# Changes to a minibinder against a RES domain-containing protein

The target is a RES domain-containing protein from Alphaproteobacteria.

Target sequence: MDADQPFFRFNPNAYVDEISFKRSQDVCELCRRASVWEYTGNIYTTSLRPTVCARCIAEDRLLGFLQDDLATLHDVDIFGAEISLAKEVLTRTPGVRCFNPFEWPVINGIPLAFMGYGDNAALINLPGVDEAIEEGFAGYRQESSLVPYALIFKQLDGDRYRVVVDLD

Starting binder sequence: MRRFTTVNVGLRVHGGRLYYIYILRDEEDGELFRLTLHVLNDEEVEVSLTRIESPDDPFEMDNPRILTYEEVEELAEELGVELMDYR

Predicted starting complex, target first:
Amino acid sequence: MDADQPFFRFNPNAYVDEISFKRSQDVCELCRRASVWEYTGNIYTTSLRPTVCARCIAEDRLLGFLQDDLATLHDVDIFGAEISLAKEVLTRTPGVRCFNPFEWPVINGIPLAFMGYGDNAALINLPGVDEAIEEGFAGYRQESSLVPYALIFKQLDGDRYRVVVDLD
Amino acid sequence: MRRFTTVNVGLRVHGGRLYYIYILRDEEDGELFRLTLHVLNDEEVEVSLTRIESPDDPFEMDNPRILTYEEVEELAEELGVELMDYR
């Protein structure tokens, strides 16, 4: 209900531990108001990175903002999802800070929600996450030192998890 | 005369742009193609149809054409592709 702190169902922890936002008095370049929550993730653009607030991300105001350039919050593919939901992820959800482009996980037509990283002990100890980590690393020679770089995703209305391995 | 089966559909954001992706299989020889749509404005769409060896092939717009929405719909009918809501 806080207009300055919209909820993002596909990145619900966006305001926690600066996963996607920091508190800020800097002016948002899109709406020309104090940011309150300034986006700290990647912005994929050829121009100088604009200061963008959570409100403007929720309202899809970044796309088309830069006069001769486009800007996006993500560098990902999303296949098999209902199109309106895929668009919500790609255009109205804060980006996931990562080293590599990846395919956003989808189960039964619904994108999963990004919960955080494998260095978060509270996440990694949740029931079902250890299995998702094992499945995500199935194509790798797994070392425990690599788990902190896991991207952890959860079904919106379920208890299934998926892991994307993001190695630098 | 083209007959394609749509194998997969999706969205990609890359280089500041949103692309609508269709992975198509030619029914006669089984070759894969990637149909890519990038909406430029309320009148024009940048379109590419590229032969690929795998859905994982590097993304590129091979010989893109700029089409009107009507021309995109005509192309989709010719290919037998049902377009997702790309507007």

All structures and binding effects described here are computed, not measured.

1. What happens when the starting binder takes aspartate in place of Asn8 and threonine in place of Val13? Result: The pair is predicted to improve binding, and this mutant becomes the working design. Both positions lie in the binder's first strand. Like valine, Thr13 rests against target Thr72 and Leu90 and pairs with the Val76 backbone, but its hydroxyl adds hydrogen bonds to the backbone of His74 and Val76. These may explain the gain, though the changes are not tested separately. Asp8 retains the contact with target Phe79. Elsewhere, binder His38 meets target Leu70, and binder Tyr20 loses its hydrogen bond to target Lys87.

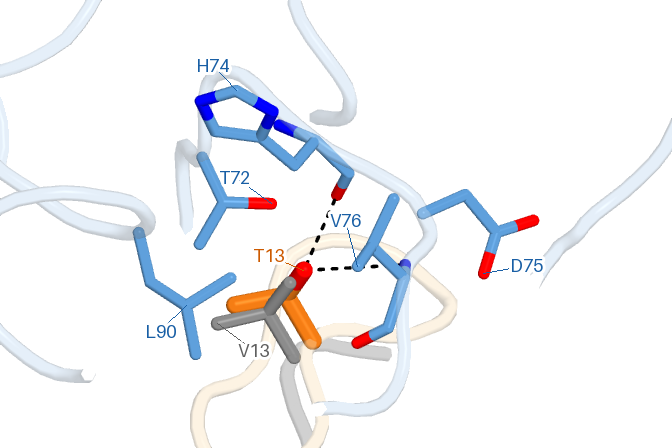
Threonine (orange) in place of Val13 (gray), with target Thr72, His74, Val76 and Leu90 in blue. Dashes in these pictures mark polar contacts in a single prediction; a bond that most other predictions lack is treated as absent in the text.

2. How does the binder fare with arginine in place of His14 and lysine in place of Arg17? Result: The mutant is superior by the score, and both changes are kept. His14 donated or accepted a hydrogen bond at target Asp75, whereas the longer, positive Arg14 forms a salt bridge with target Asp77 and touches Pro101, plausibly suiting this acidic stretch. Lys17, in the second strand, preserves the contact with target Leu70, which binder His38 loses. The backbone of binder Gly15 now bonds to Asp75.

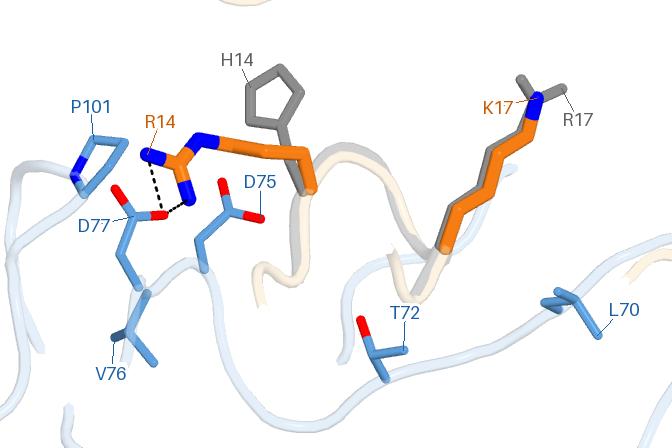
Arginine in place of His14 and lysine in place of Arg17, with target Leu70, Asp75, Asp77 and Pro101.

3. What follows from glycine in place of Val9 and prolines in place of Leu11 and Arg12 in the binder? Result: The changes are predicted to destabilize the complex severely. In the working design, Val9 and Leu11 make backbone hydrogen bonds to target Gly80 and Ile78, and Arg12 forms a salt bridge with target Asp77. The mutant cannot be placed reliably on the target. Proline lacks an amide hydrogen and glycine is very flexible, so strand pairing probably suffers.

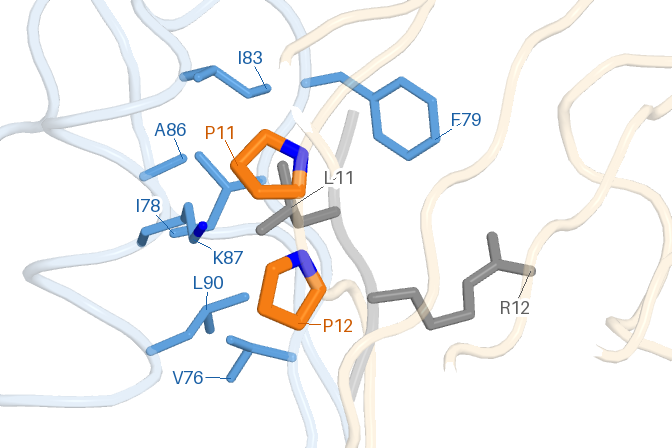
Prolines in place of Leu11 and Arg12, laid onto the earlier design's pose, with target Val76, Ile78, Phe79 and Leu90.

4. What is the effect of phenylalanine in place of binder Gly10, leucine in place of Arg14 and tyrosine in place of Lys17? Result: The combination is computed to be highly unfavorable. No dependable bound arrangement emerges. Leucine cannot replace Arg14's salt bridge to target Asp77, and a ring at position 10 might crowd target Ile78 and Phe79, which glycine only grazes.

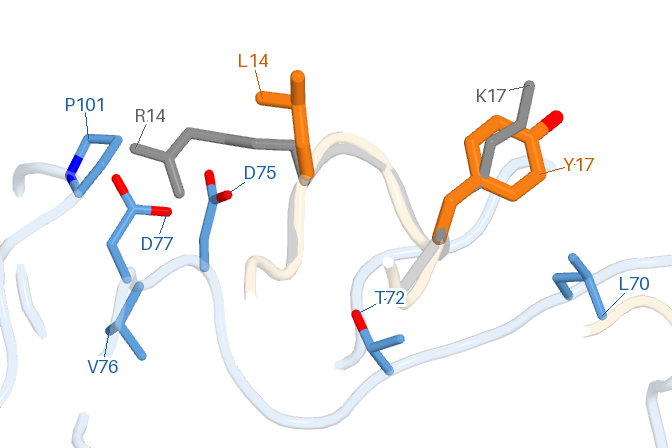
Leucine in place of Arg14 and tyrosine in place of Lys17, with target Leu70, Asp75, Asp77 and Pro101.

5. How does the binder respond to methionine in place of Arg12, isoleucine in place of Thr13 and alanine in place of Gly15? Result: This set is predicted to diminish binding greatly. Met12 still touches target Asp77, but without a salt bridge. Ile13 keeps threonine's packing and backbone pairing but has no hydroxyl for target His74 and Val76. In the loop, Ala15 loses the backbone bond to target Asp75. Binder Arg14 gains a salt bridge to Asp75 while leaving target Pro101. Packing apparently cannot make up for the lost polar contacts.

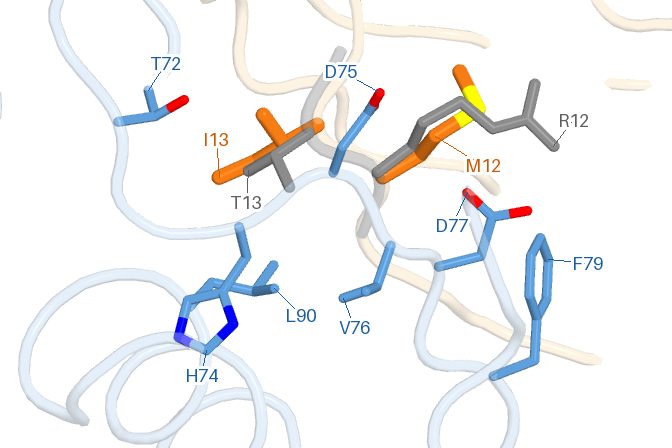
Isoleucine in place of Thr13 and methionine in place of Arg12, with target Thr72, His74, Val76 and Asp77.

6. What comes of leucine in place of Asp8 and lysine in place of Leu11 in the binder? Result: The mutant is far inferior by the score. Its position on the target is uncertain. Leu11 had nestled against Ala86, Lys87 and Leu90 of the target's helix, and a positive charge is probably costly in that largely nonpolar spot, next to another lysine.

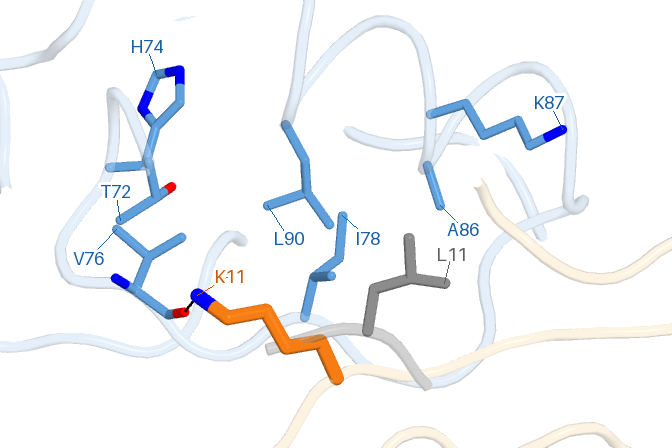
Lysine in place of Leu11, with target Ile78, Ala86, Lys87 and Leu90.

7. What if the binder has valine in place of Asp8 and asparagine in place of Thr13? Result: These changes are predicted to impair binding. Val8 still meets target Phe79. Asn13 hydrogen-bonds to target Thr72 and the His74 backbone, but gives up the side-chain bond to Val76 while keeping the backbone pairing. Threonine's branched shape, well suited to strands, may fit better, although position 8 could also contribute.

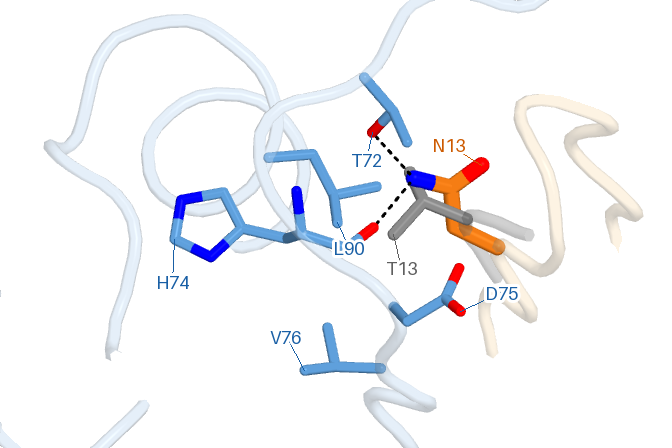
Asparagine in place of Thr13, with target Thr72, His74, Val76 and Leu90.

8. How do tyrosine in place of Leu11 and leucine in place of Ile21 affect the binder? Result: They are computed to be unfavorable. Tyr11 keeps the backbone bond to target Ile78 and lies against Ala86 and Leu90, but no longer against Lys87, which forms a salt bridge with binder Asp85. Leu21, in the second strand, touches target Phe79 as isoleucine did. The larger ring may fit the helix less well than leucine does.

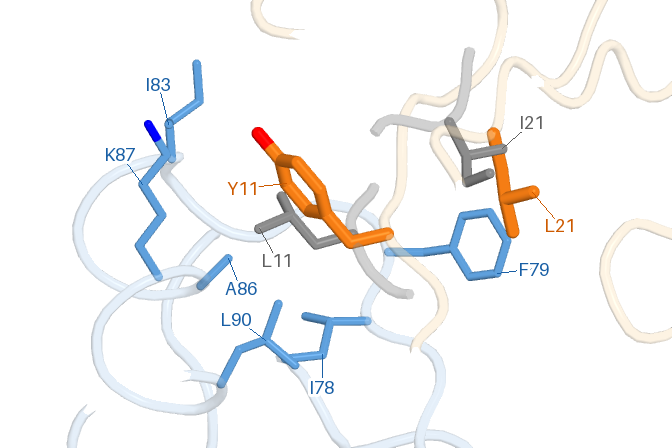
Tyrosine in place of Leu11 and leucine in place of Ile21, with target Phe79, Ala86, Lys87 and Leu90.

9. What happens with arginines in place of binder Thr13 and Gly15? Result: The pair is predicted to destabilize the complex markedly. Arg13 reaches the backbone of target Ala71 but loses the Leu90 contact and threonine's side-chain bonds to His74 and Val76. Arg15 only brushes target Leu70 and Asp75, without glycine's backbone bond. This end of the strand and the following loop seem to prefer small residues.

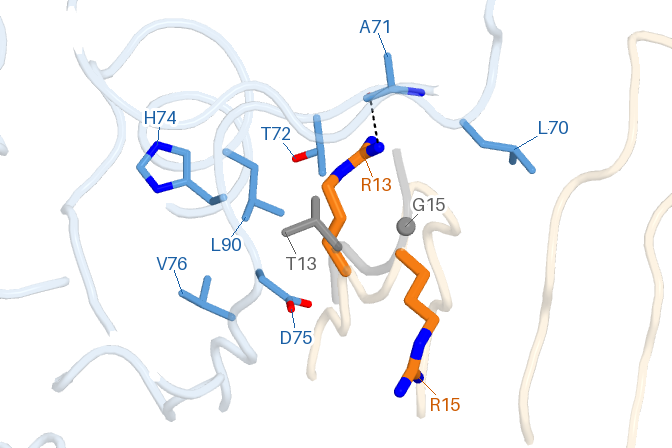
Arginines in place of Thr13 and Gly15, with target Leu70, Ala71, His74, Asp75 and Val76.

10. How does the binder do with tyrosine in place of Asp8 and valine in place of Arg12? Result: By the score, it is much inferior to the working design. Both new side chains contact target Phe79, and Val12 also touches Asp77, but the salt bridge is gone. Losing that charge pair is a likely cost, though Tyr8 may share the blame.

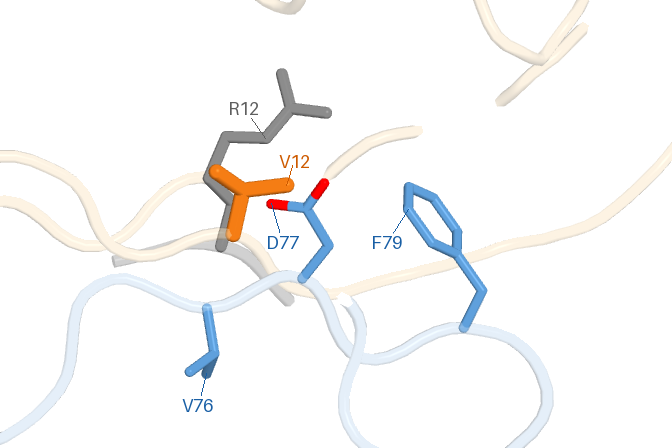
Valine in place of Arg12, with target Val76, Asp77 and Phe79.

11. What follows from leucine in place of binder Gly10 and threonine in place of Gly16? Result: The changes are predicted to impair binding severely. The mutant has no trustworthy bound model. Gly10 had skimmed target Ile78 and Phe79, and loop residue Gly16 lay lightly against target Tyr44, Leu70, Ala71 and Thr72. Larger side chains may lack room, or the loop may need glycine's flexibility.

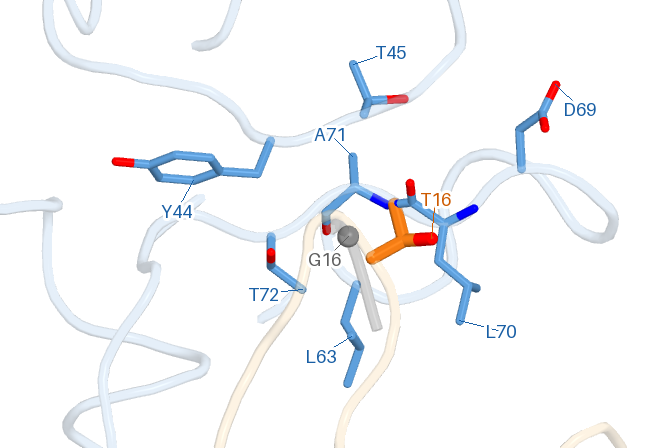
Threonine in place of Gly16, laid onto the earlier design's pose, with target Tyr44, Leu70, Ala71 and Thr72.

12. What do lysines in place of binder Asp8 and Leu18 do? Result: They are predicted to diminish binding. Lys8 stays against target Phe79, while Lys18, in the second strand, loses leucine's faint contact with target Leu90. Target Lys87 leaves binder Leu11 and forms a salt bridge with binder Asp85. The added charge may disturb the nonpolar packing along the helix.

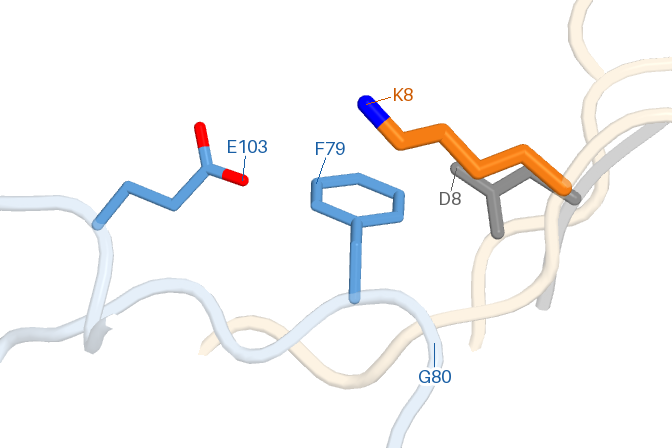
Lysine in place of Asp8, with target Phe79, Gly80 and Glu103.

13. What if the binder carries tyrosine in place of Asp8 and serine in place of Asp85? Result: The pair is computed to be strongly unfavorable. Tyr8 maintains the contact with target Phe79, and loop residue Ser85 makes a backbone hydrogen bond to target Lys87, which aspartate only grazed. These contacts do not explain the decline.

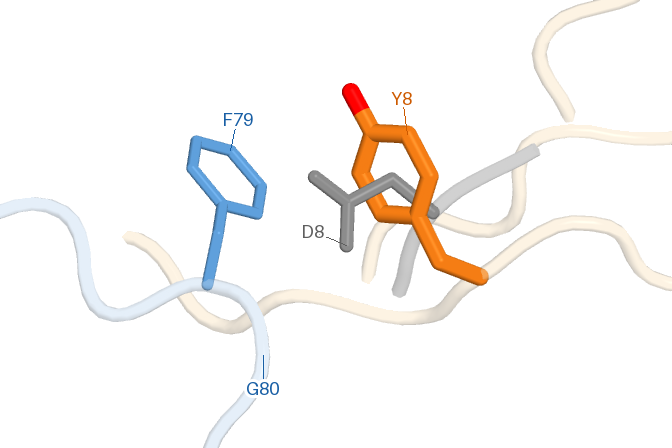
Tyrosine in place of Asp8, with target Phe79 and Gly80.

14. How does the binder fare with glutamate in place of Val9, tyrosine in place of His38 and arginine in place of Met61? Result: The changes are predicted to boost binding, and all three enter the working design. Glu9 retains the backbone bond to target Gly80. Tyr38, in the third strand, only skims target Leu70, as histidine did, and loop position 61 has no lasting target contact before or after. Binder Tyr20 gains packing against target Ile83, but the changed residues' own contacts offer no clear explanation.

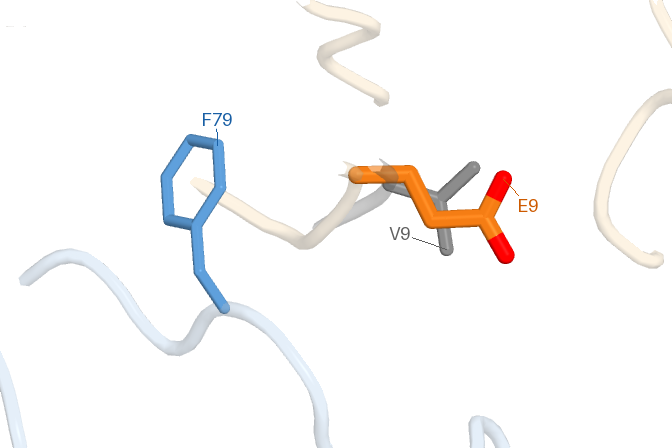
Glutamate in place of Val9, with target Phe79.

15. What is the effect of glutamine in place of binder Arg12 and glutamate in place of Tyr20? Result: They are predicted to destabilize the complex greatly. Gln12 offers target Asp77 a hydrogen bond instead of a salt bridge. Glu20, in the second strand, loses tyrosine's packing against target Ile83 and Lys87 and its hydrogen bond to Lys87. Binder Arg14 gains a salt bridge to target Asp75 but loses a bond to the Val76 backbone. Either change could account for the drop.

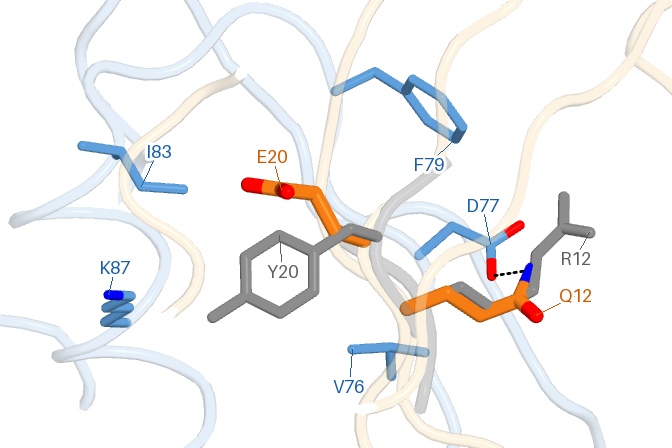
Glutamine in place of Arg12 and glutamate in place of Tyr20, with target Asp77, Ile83 and Lys87.

The best design is mutant 14, which also carries the changes from mutants 1 and 2. It is far superior to the start by the score, and its interface is predicted with confidence.

Final binder sequence: MRRFTTVDEGLRTRGGKLYYIYILRDEEDGELFRLTLYVLNDEEVEVSLTRIESPDDPFERDNPRILTYEEVEELAEELGVELMDYR

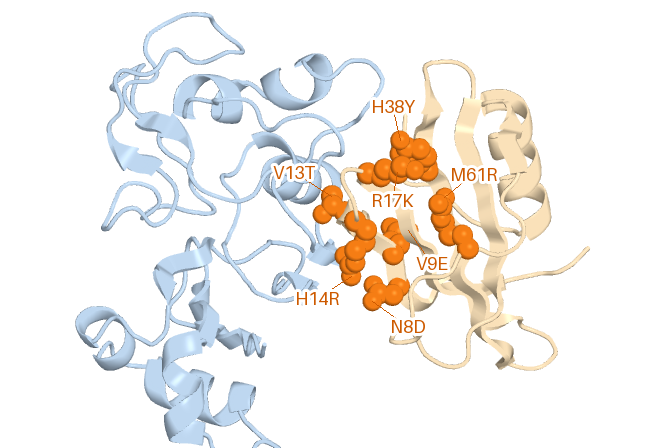
The final complex, with the target pale blue, the binder pale orange and side chains that differ from the start as orange spheres.

Every mutant combines changes, so preferences at single positions are inferences. The predictions favor a binder strand whose positions 9, 11 and 13 pair with the backbone of target Gly80, Ile78 and Val76. Along it, they favor leucine at 11 against the target's helix, threonine at 13 for both packing and hydrogen bonding, and arginines at 12 and 14 beside target Asp77. Binder Leu18, Tyr20 and Met84 add nonpolar or aromatic surface against the helix, while Asp8 and Ile21 meet target Phe79. The predictions argue against prolines in the pairing strand, larger residues at glycines 10, 15 and 16, charges at 11, 18 or 20, a neutral residue at 12 and, for less clear reasons, replacing Asp8.